# Reading the interface between a minibinder and a DUF86 protein

The target is a DUF86 domain-containing protein from Neisseriaceae, possibly a single domain of it: MKIDRRQDYLSHIRKAAQNAIDFNQGLLLSDFLADERTQQATVMSLLIVGEAAAKLVNDYPEFTEANAHIPWHSMRGMRNRIAHGYFDIDWTVVWQTVQTALPDLLDKLVDVRGLK

The starting design is a 70-residue minibinder: SDDDDDDYNSLNLYLLLFIYSMLLSKAKKGKDKKAAKKAIKEIEEYVEKRYSKKFQKRFKKEAKKIRKAQ

Computed backbone of the complex, before any changes:
């Protein structure tokens, strides 16, 4: 019987998404735009989210297809581009991702199907 | 040129598509529907004002795929 890594990858997504939210808690957009340390920590958290999503897409395509309400391919695309596009980052969009998309992702991860 | 396709494959494209996907899902659910539709329009306007026409074309293409999948 092969080892099932779906819960491990989901756990990594949840932890990294929550970390990015926590790193930015209490900050205004202007604070974030001036805080290079928080920016780098946030991007690293997004990389972890994207990497775990890529693993789920690659190793468990039936699981990701059953949970298509989660944008697995966009998340994987984030991982693929972080190393190639760091100097072109739109930090306002990173901020918006943390403020809106990450909390919504955590909510959707409560109800994933096909974990048996 | 069209060799600058890297602009529309940037991290920013995938971040915007991630946000878009989540907003589209909320736009279909009743309680946040109006706010989500407004936010979608704001994203589309932001892309139009901030990014090249090649980026805009790629964003529209990928957004269409997301709408069909949901």
């Amino acid at each position: 019987m092969k080892i099932d890594r779906r819960q491990d990858y989901l756990s990594h997504i949840r932890k990294a998404a929550q970390n990015a939210i926590d790193f930015n808690q209490g900050l205004l957009l202007s604070d974030f735009l001036a805080d290079e340390r928080t920016q780098q920590a946030t991007v690293m958290s997004l990389l972890i989210v994207g990497e775990a999503a890529a693993k789920l897409v690659n190793d468990y395509p039936e699981f990701t297809e059953a949970n298509a309400h989660i944008p697995w391919h966009s998340m994987r695309g984030m991982r693929n581009r972080i190393a190639h596009g760091y100097f072109d980052i739109d930090w306002t969009v990173v901020w918006q991702t943390v403020q809106t998309a990450l909390p919504d992702l955590l909510d959707k991860l409560v109800d994933v199907r096909g974990l048996k | 040129s069209d060799d600058d396709d890297d602009d529309y494959n940037s991290l920013n494209l995938y971040l915007l598509l991630f946000i878009y996907s989540m907003l589209l899902s909320k736009a279909k659910k009743g309680k946040d529907k109006k706010a989500a539709k407004k936010a979608i329009k704001e994203i589309e306007e932001y892309v139009e004002k901030r990014y090249s026409k090649k980026f805009q074309k790629r964003f529209k293409k990928e957004a269409k795929k997301i709408r069909k999948a949901q």

The site is mostly helical. It includes the target's nonpolar Pro71, Met75, Met78, Ile82, Ile89 and Val93, along with charged Arg81, Asp88, Asp90, Asp104 and Lys108. The binder lays its first helix across this surface, with its second helix near target Asp90.

All structures and binding effects here are computed by a prediction model, not measured. Each variant makes one swap in the working design, the best binder so far, and is compared with it.

## 1. p.Ser10Glu

Ser10, in the binder's first helix, only grazes target Arg81. Glutamate here is predicted to weaken binding greatly, and the model cannot place the binder with confidence. An acid near an arginine looks attractive, but nearby opposite charges do not guarantee a salt bridge. The contacts leave this loss unexplained.

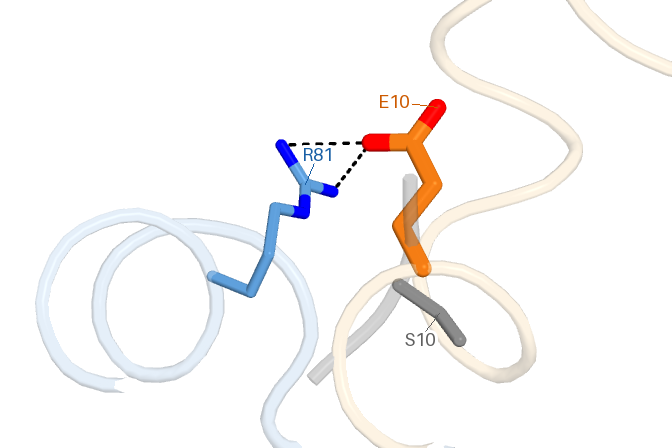
The p.Ser10Glu swap beside target Arg81, with the old side chain gray, the new one orange and target residues blue. The close-ups each come from a single predicted structure, whose polar contacts are dashed; the text goes by what most predictions agree on, which may be fewer bonds.

## 2. p.Phe18Ser

The binder's Phe18, also in the first helix, nestles against target Pro71, Met75, Met78, Thr97, Ala101, Leu102 and Leu105. The serine variant is less likely to bind, by the model. Ser18 makes no lasting target contact, and binder Asn9, Leu11 and Ser21 lose contacts too. So small a side chain probably leaves this hydrophobic pocket unfilled.

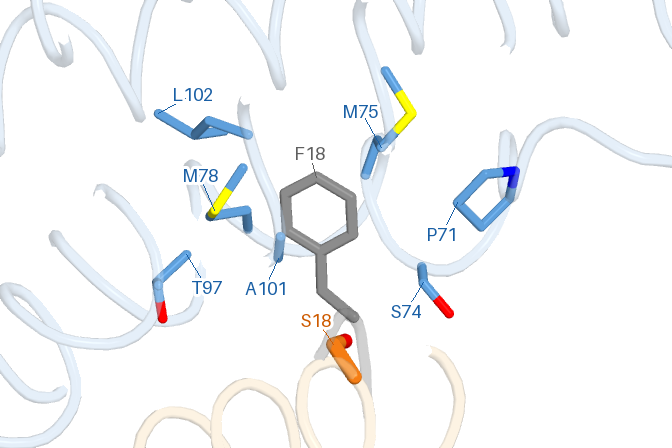
The p.Phe18Ser swap among target residues including Pro71, Met75, Met78 and Leu102.

## 3. p.Tyr46Ile

From the binder's second helix, Tyr46 hydrogen-bonds to target Asp90 and rests against both it and Val93. Isoleucine is inferior by the score. It only brushes target Val93 and Gln96, probably because it lacks the ring's reach, and it has no hydroxyl to offer the aspartate.

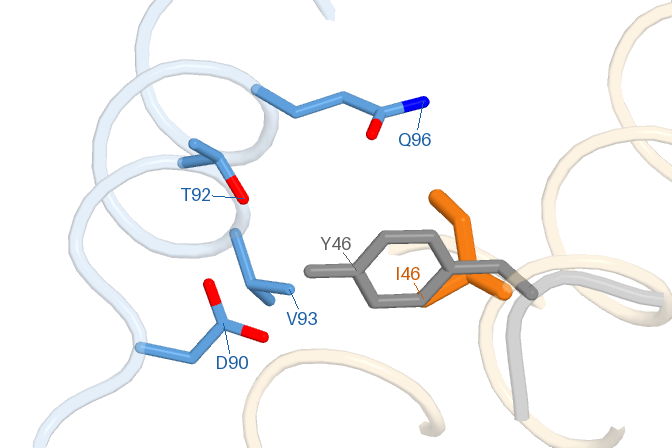
The p.Tyr46Ile swap near target Asp90, Thr92, Val93 and Gln96.

## 4. p.Lys26Met

Farther along the first helix, binder Lys26 lies against target Asp104 and forms a salt bridge with it. Predicted binding weakens sharply with methionine, and no reliable arrangement of the complex emerges. Methionine is similarly long and flexible but neutral, which suggests that the charge matters.

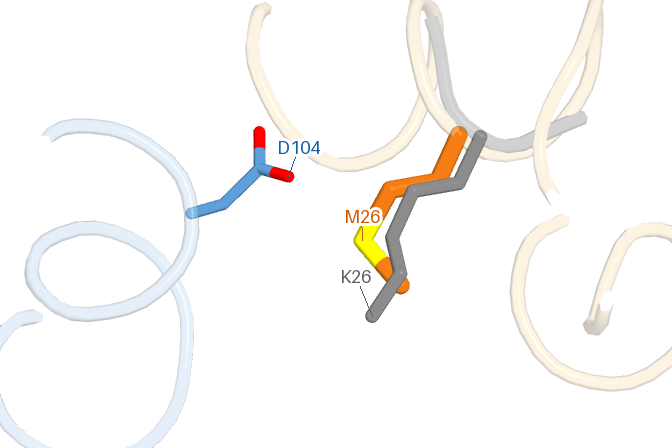
The p.Lys26Met swap beside target Asp104.

## 5. p.Ile19Val

The binder's Ile19 leans on target Gln96 and Thr97 from the first helix. Trimming it to valine is predicted to weaken binding. Val19 keeps Thr97 but loses Gln96, so isoleucine's extra carbon seems to help it span the two.

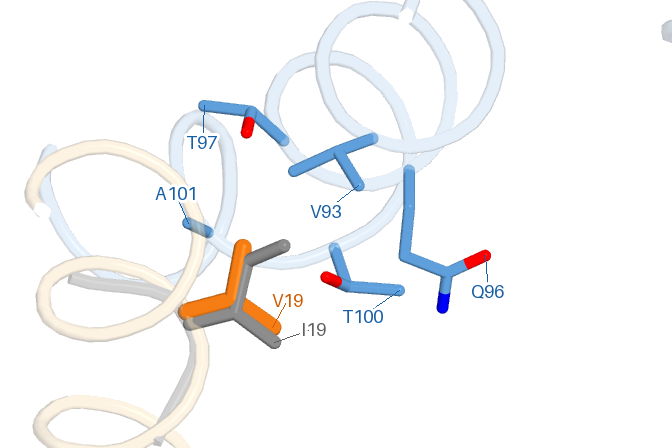
The p.Ile19Val swap with target Gln96, Thr97 and their neighbors.

## 6. p.Lys26Tyr

This swap puts an aromatic ring in place of binder Lys26, the salt-bridge partner of target Asp104. By the model, the variant is far less likely to bind, and its placement is uncertain. Tyrosine can donate a hydrogen bond, but like methionine it has no positive charge, the simplest explanation for both results.

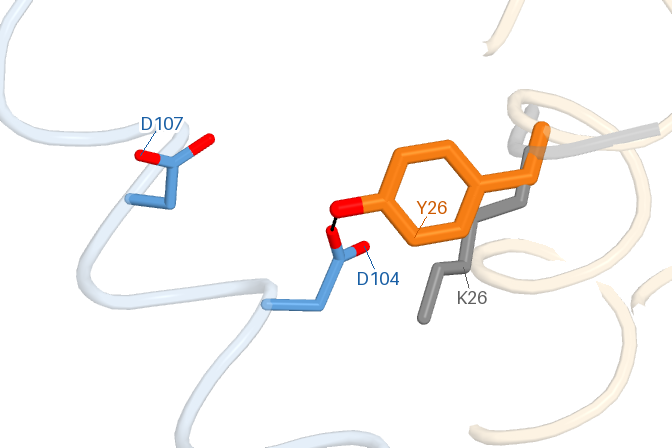
The p.Lys26Tyr swap near target Asp104 and Asp107.

## 7. p.Ser21Asp

Ser21, in the binder's first helix, sits against target Pro71. Aspartate is predicted to strengthen binding, and this variant becomes the working design. Asp21 touches the same proline and gains no salt bridge. Elsewhere, binder Tyr51 settles against target Asp90, while binder Leu11 loses target Arg81. These shifts do not clearly account for the gain.

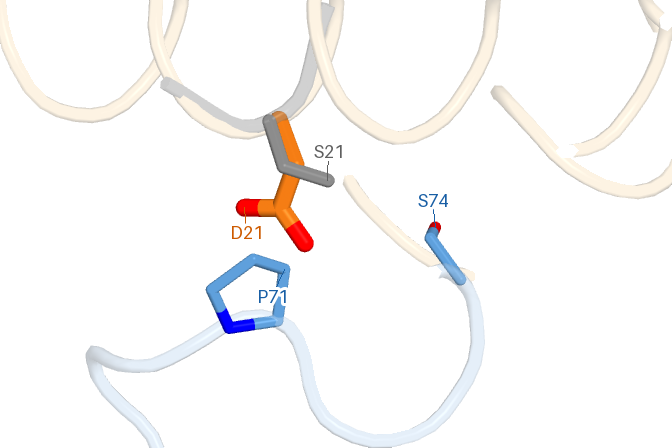
The p.Ser21Asp swap beside target Pro71 and Ser74.

## 8. p.Ser25Thr

The binder's Ser25 hydrogen-bonds to target Lys108 from the first helix. Threonine leaves the score about level, so serine stays. Thr25 makes only glancing contact with the lysine, suggesting that this hydrogen bond contributes little.

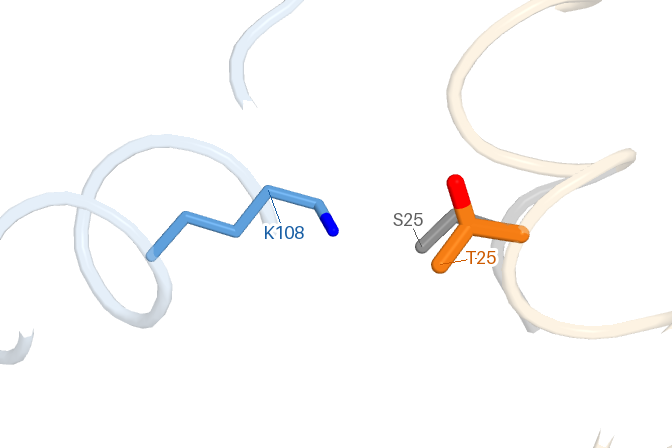
The p.Ser25Thr swap beside target Lys108.

## 9. p.Phe18Lys

Here lysine replaces binder Phe18, whose ring occupies the pocket around target Met75, Met78 and Leu102. The variant is far inferior by the score, and the model finds no convincing way to dock it. Serine probably just left a cavity, whereas lysine would also bury a charge among nonpolar groups, which may explain the larger penalty.

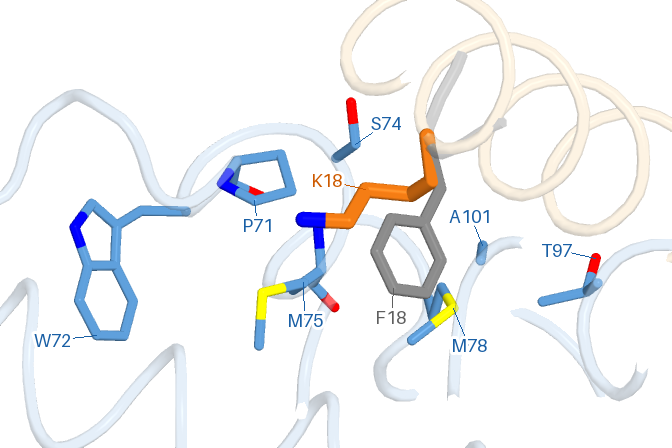
The p.Phe18Lys variant laid onto the earlier design's pose, with target residues including Pro71, Trp72, Met75 and Met78.

## 10. p.Tyr14Val

In the binder's first helix, Tyr14 covers target Gly77, Met78 and Arg81. Valine makes the design less likely to bind, by the model. It touches the same three residues, though binder Leu15 loses target Thr97. A broad ring may cover the flat surface at a glycine better, and valine is also less suited to a helix.

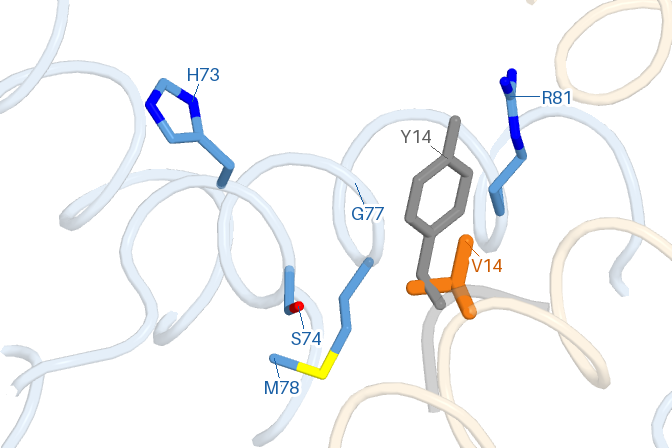
The p.Tyr14Val swap over target His73, Ser74, Gly77, Met78 and Arg81.

## 11. p.Leu11Phe

Near the start of the first helix, binder Leu11 now contacts target Met78 and Ile89. The phenylalanine variant is superior by the score and takes over as the working design. Phe11 keeps both contacts and adds target Leu46, Leu47 and Ile82. The larger ring apparently fills hydrophobic space that leucine left open, outweighing the loss of contact between binder Tyr14 and target Arg81.

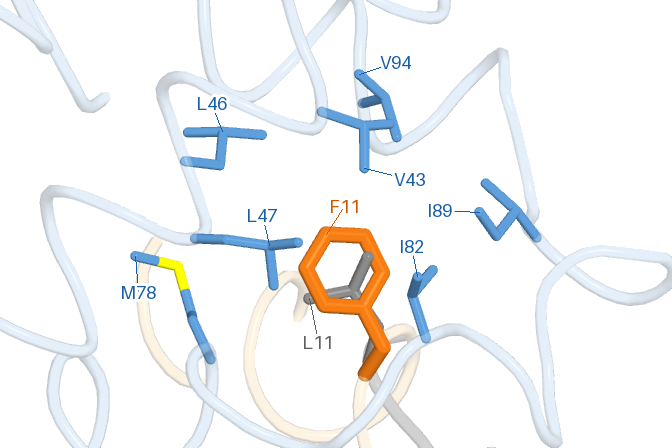
The p.Leu11Phe swap among target residues including Leu46, Leu47, Met78, Ile82 and Ile89.

## 12. p.Arg50Lys

Arg50, in the binder's second helix, formed a salt bridge with target Asp90 in the starting design but has no persistent target contact in the working one. With lysine, predicted binding is essentially unchanged, and arginine stays. Lys50 does not engage the target either, so a swap that keeps the charge probably has little to disturb.

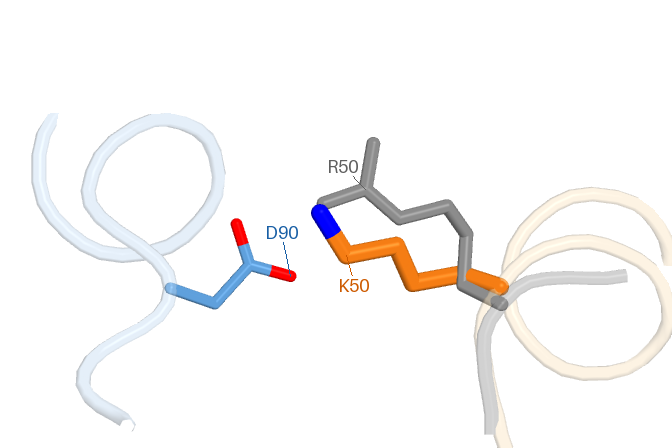
The p.Arg50Lys swap near target Asp90.

## 13. p.Phe11Tyr

Tyrosine adds a hydroxyl to binder Phe11, which sits among target Leu46, Leu47, Met78, Ile82 and Ile89. The model predicts weaker binding. Tyr11 retains only Met78 and Ile89, and binder Tyr14 and Leu15 also lose contacts. The pocket seems to welcome a nonpolar ring, while a polar tip may keep that ring from seating fully.

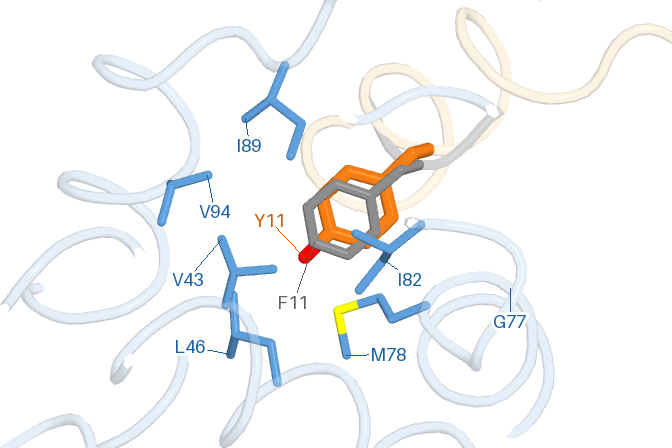
The p.Phe11Tyr swap among target residues including Leu46, Met78, Ile82 and Ile89.

## 14. p.Asp6Pro

Asp6 lies in the binder's opening loop and has no regular partner on the target. By the model, the proline variant is about as likely to bind, and it is not adopted. Pro6 just skims target Asp88, so this position is probably too peripheral for its charge or flexibility to count for much.

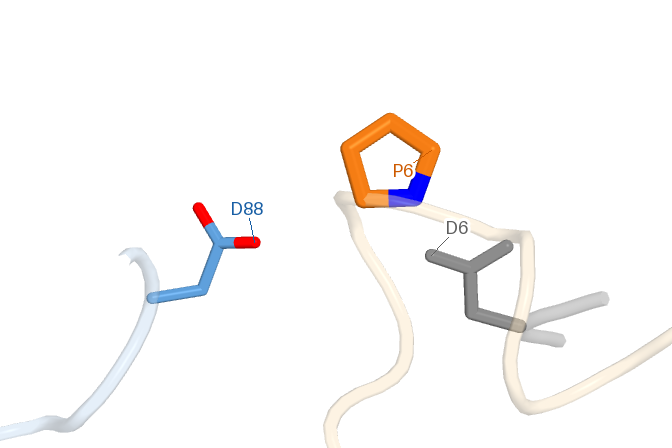
The p.Asp6Pro swap near target Asp88, with the old binder laid onto the new pose.

## 15. p.Leu15Gln

From the first helix, binder Leu15 presses against target Met78, Val93, Val94 and Thr97. Glutamine is predicted to weaken binding. Gln15 gains a hydrogen bond to Thr97 but loses Val94, and binder Phe11 and Tyr14 each give up a contact. Although binder Arg50 regains its salt bridge to target Asp90, the new polar bonds apparently cannot repay the cost of an amide in a greasy patch.

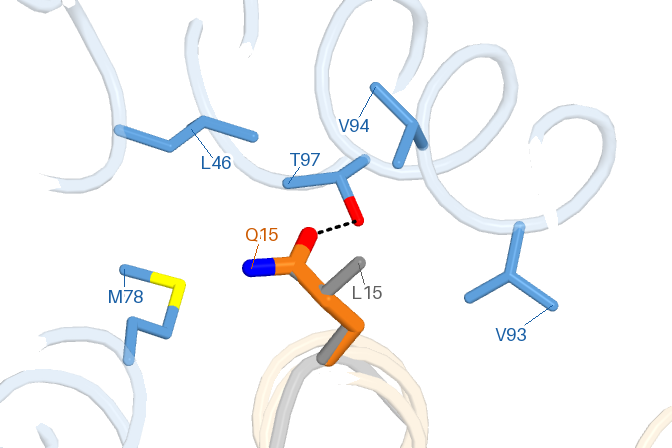
The p.Leu15Gln swap among target Leu46, Met78, Val93, Val94 and Thr97.

## 16. p.Leu16Phe

Next along the helix, binder Leu16 touches only target Val93. By the score, phenylalanine is inferior. The ring finds no new partner, and although some contacts appear elsewhere, binder Phe11 loses target Leu46 and Leu47 while binder Tyr46 loses Val93. With no pocket to fill, the added bulk probably nudges the binder out of its fit.

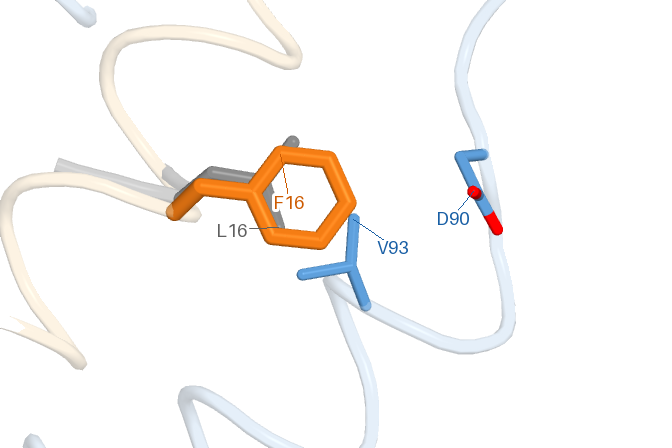
The p.Leu16Phe swap beside target Asp90 and Val93.

## 17. p.Met22Arg

The binder's Met22 stretches from the first helix across target Pro71, Ala101, Asp104, Leu105 and Lys108. Arginine brings a large drop in predicted binding. Arg22 forms a salt bridge with Asp104 and a hydrogen bond to the backbone of target His69, but it loses Leu105 and brings its charge close to Lys108. Binder Lys26 also loses its bridge to Asp104, and binder Ser25 its bond to Lys108. The arginine likely displaces an existing charge pair while sacrificing nonpolar packing.

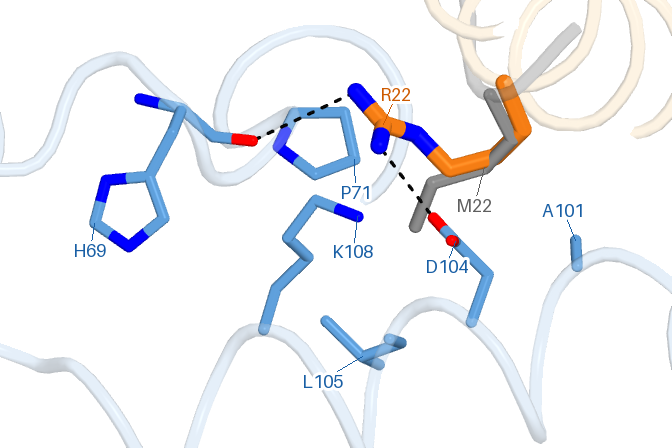
The p.Met22Arg swap among target His69, Pro71, Ala101, Asp104, Leu105 and Lys108.

## The final design

The best design overall comes from variant 11 and carries p.Ser21Asp and p.Leu11Phe: SDDDDDDYNSFNLYLLLFIYDMLLSKAKKGKDKKAAKKAIKEIEEYVEKRYSKKFQKRFKKEAKKIRKAQ

It is predicted to bind far more strongly than the starting design, and the model is confident in its interface.

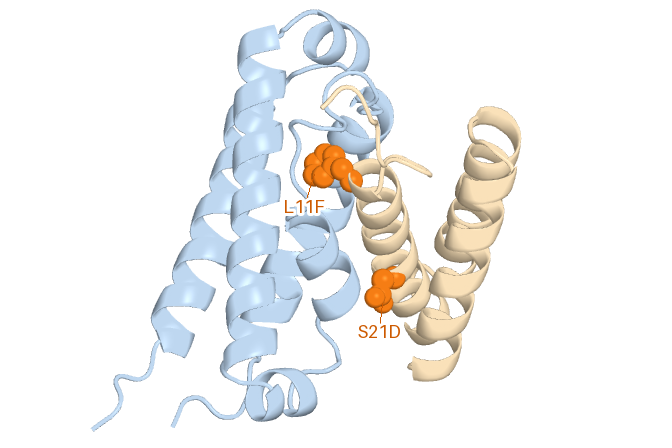
The final complex, with the target pale blue, the binder pale orange and the side chains that differ from the start as orange spheres.

## What this target wants

The predictions favor a mostly hydrophobic face on the binder's first helix. Phenylalanine suits position 11, reaching target Leu46 and Leu47, and position 18, filling the pocket by target Met75 and Leu102. Around these, the model prefers the binder's broad Tyr14, its aliphatic Leu15, Leu16 and Ile19, and its long, neutral Met22.

At the edges, the predictions favor a positive charge at binder position 26 for target Asp104, and a hydrogen-bonding tyrosine at 46 for target Asp90. Aspartate is preferred to serine at binder position 21, for unclear reasons, while positions 6, 25 and 50 tolerate the swaps tried.

On the binder, the model argues against polar or charged groups at 11, 15, 18 and 22, smaller side chains at 14, 18, 19 and 46, extra bulk at 16, and glutamate at 10. A new hydrogen bond or salt bridge is not expected to help here when it costs the packing around it.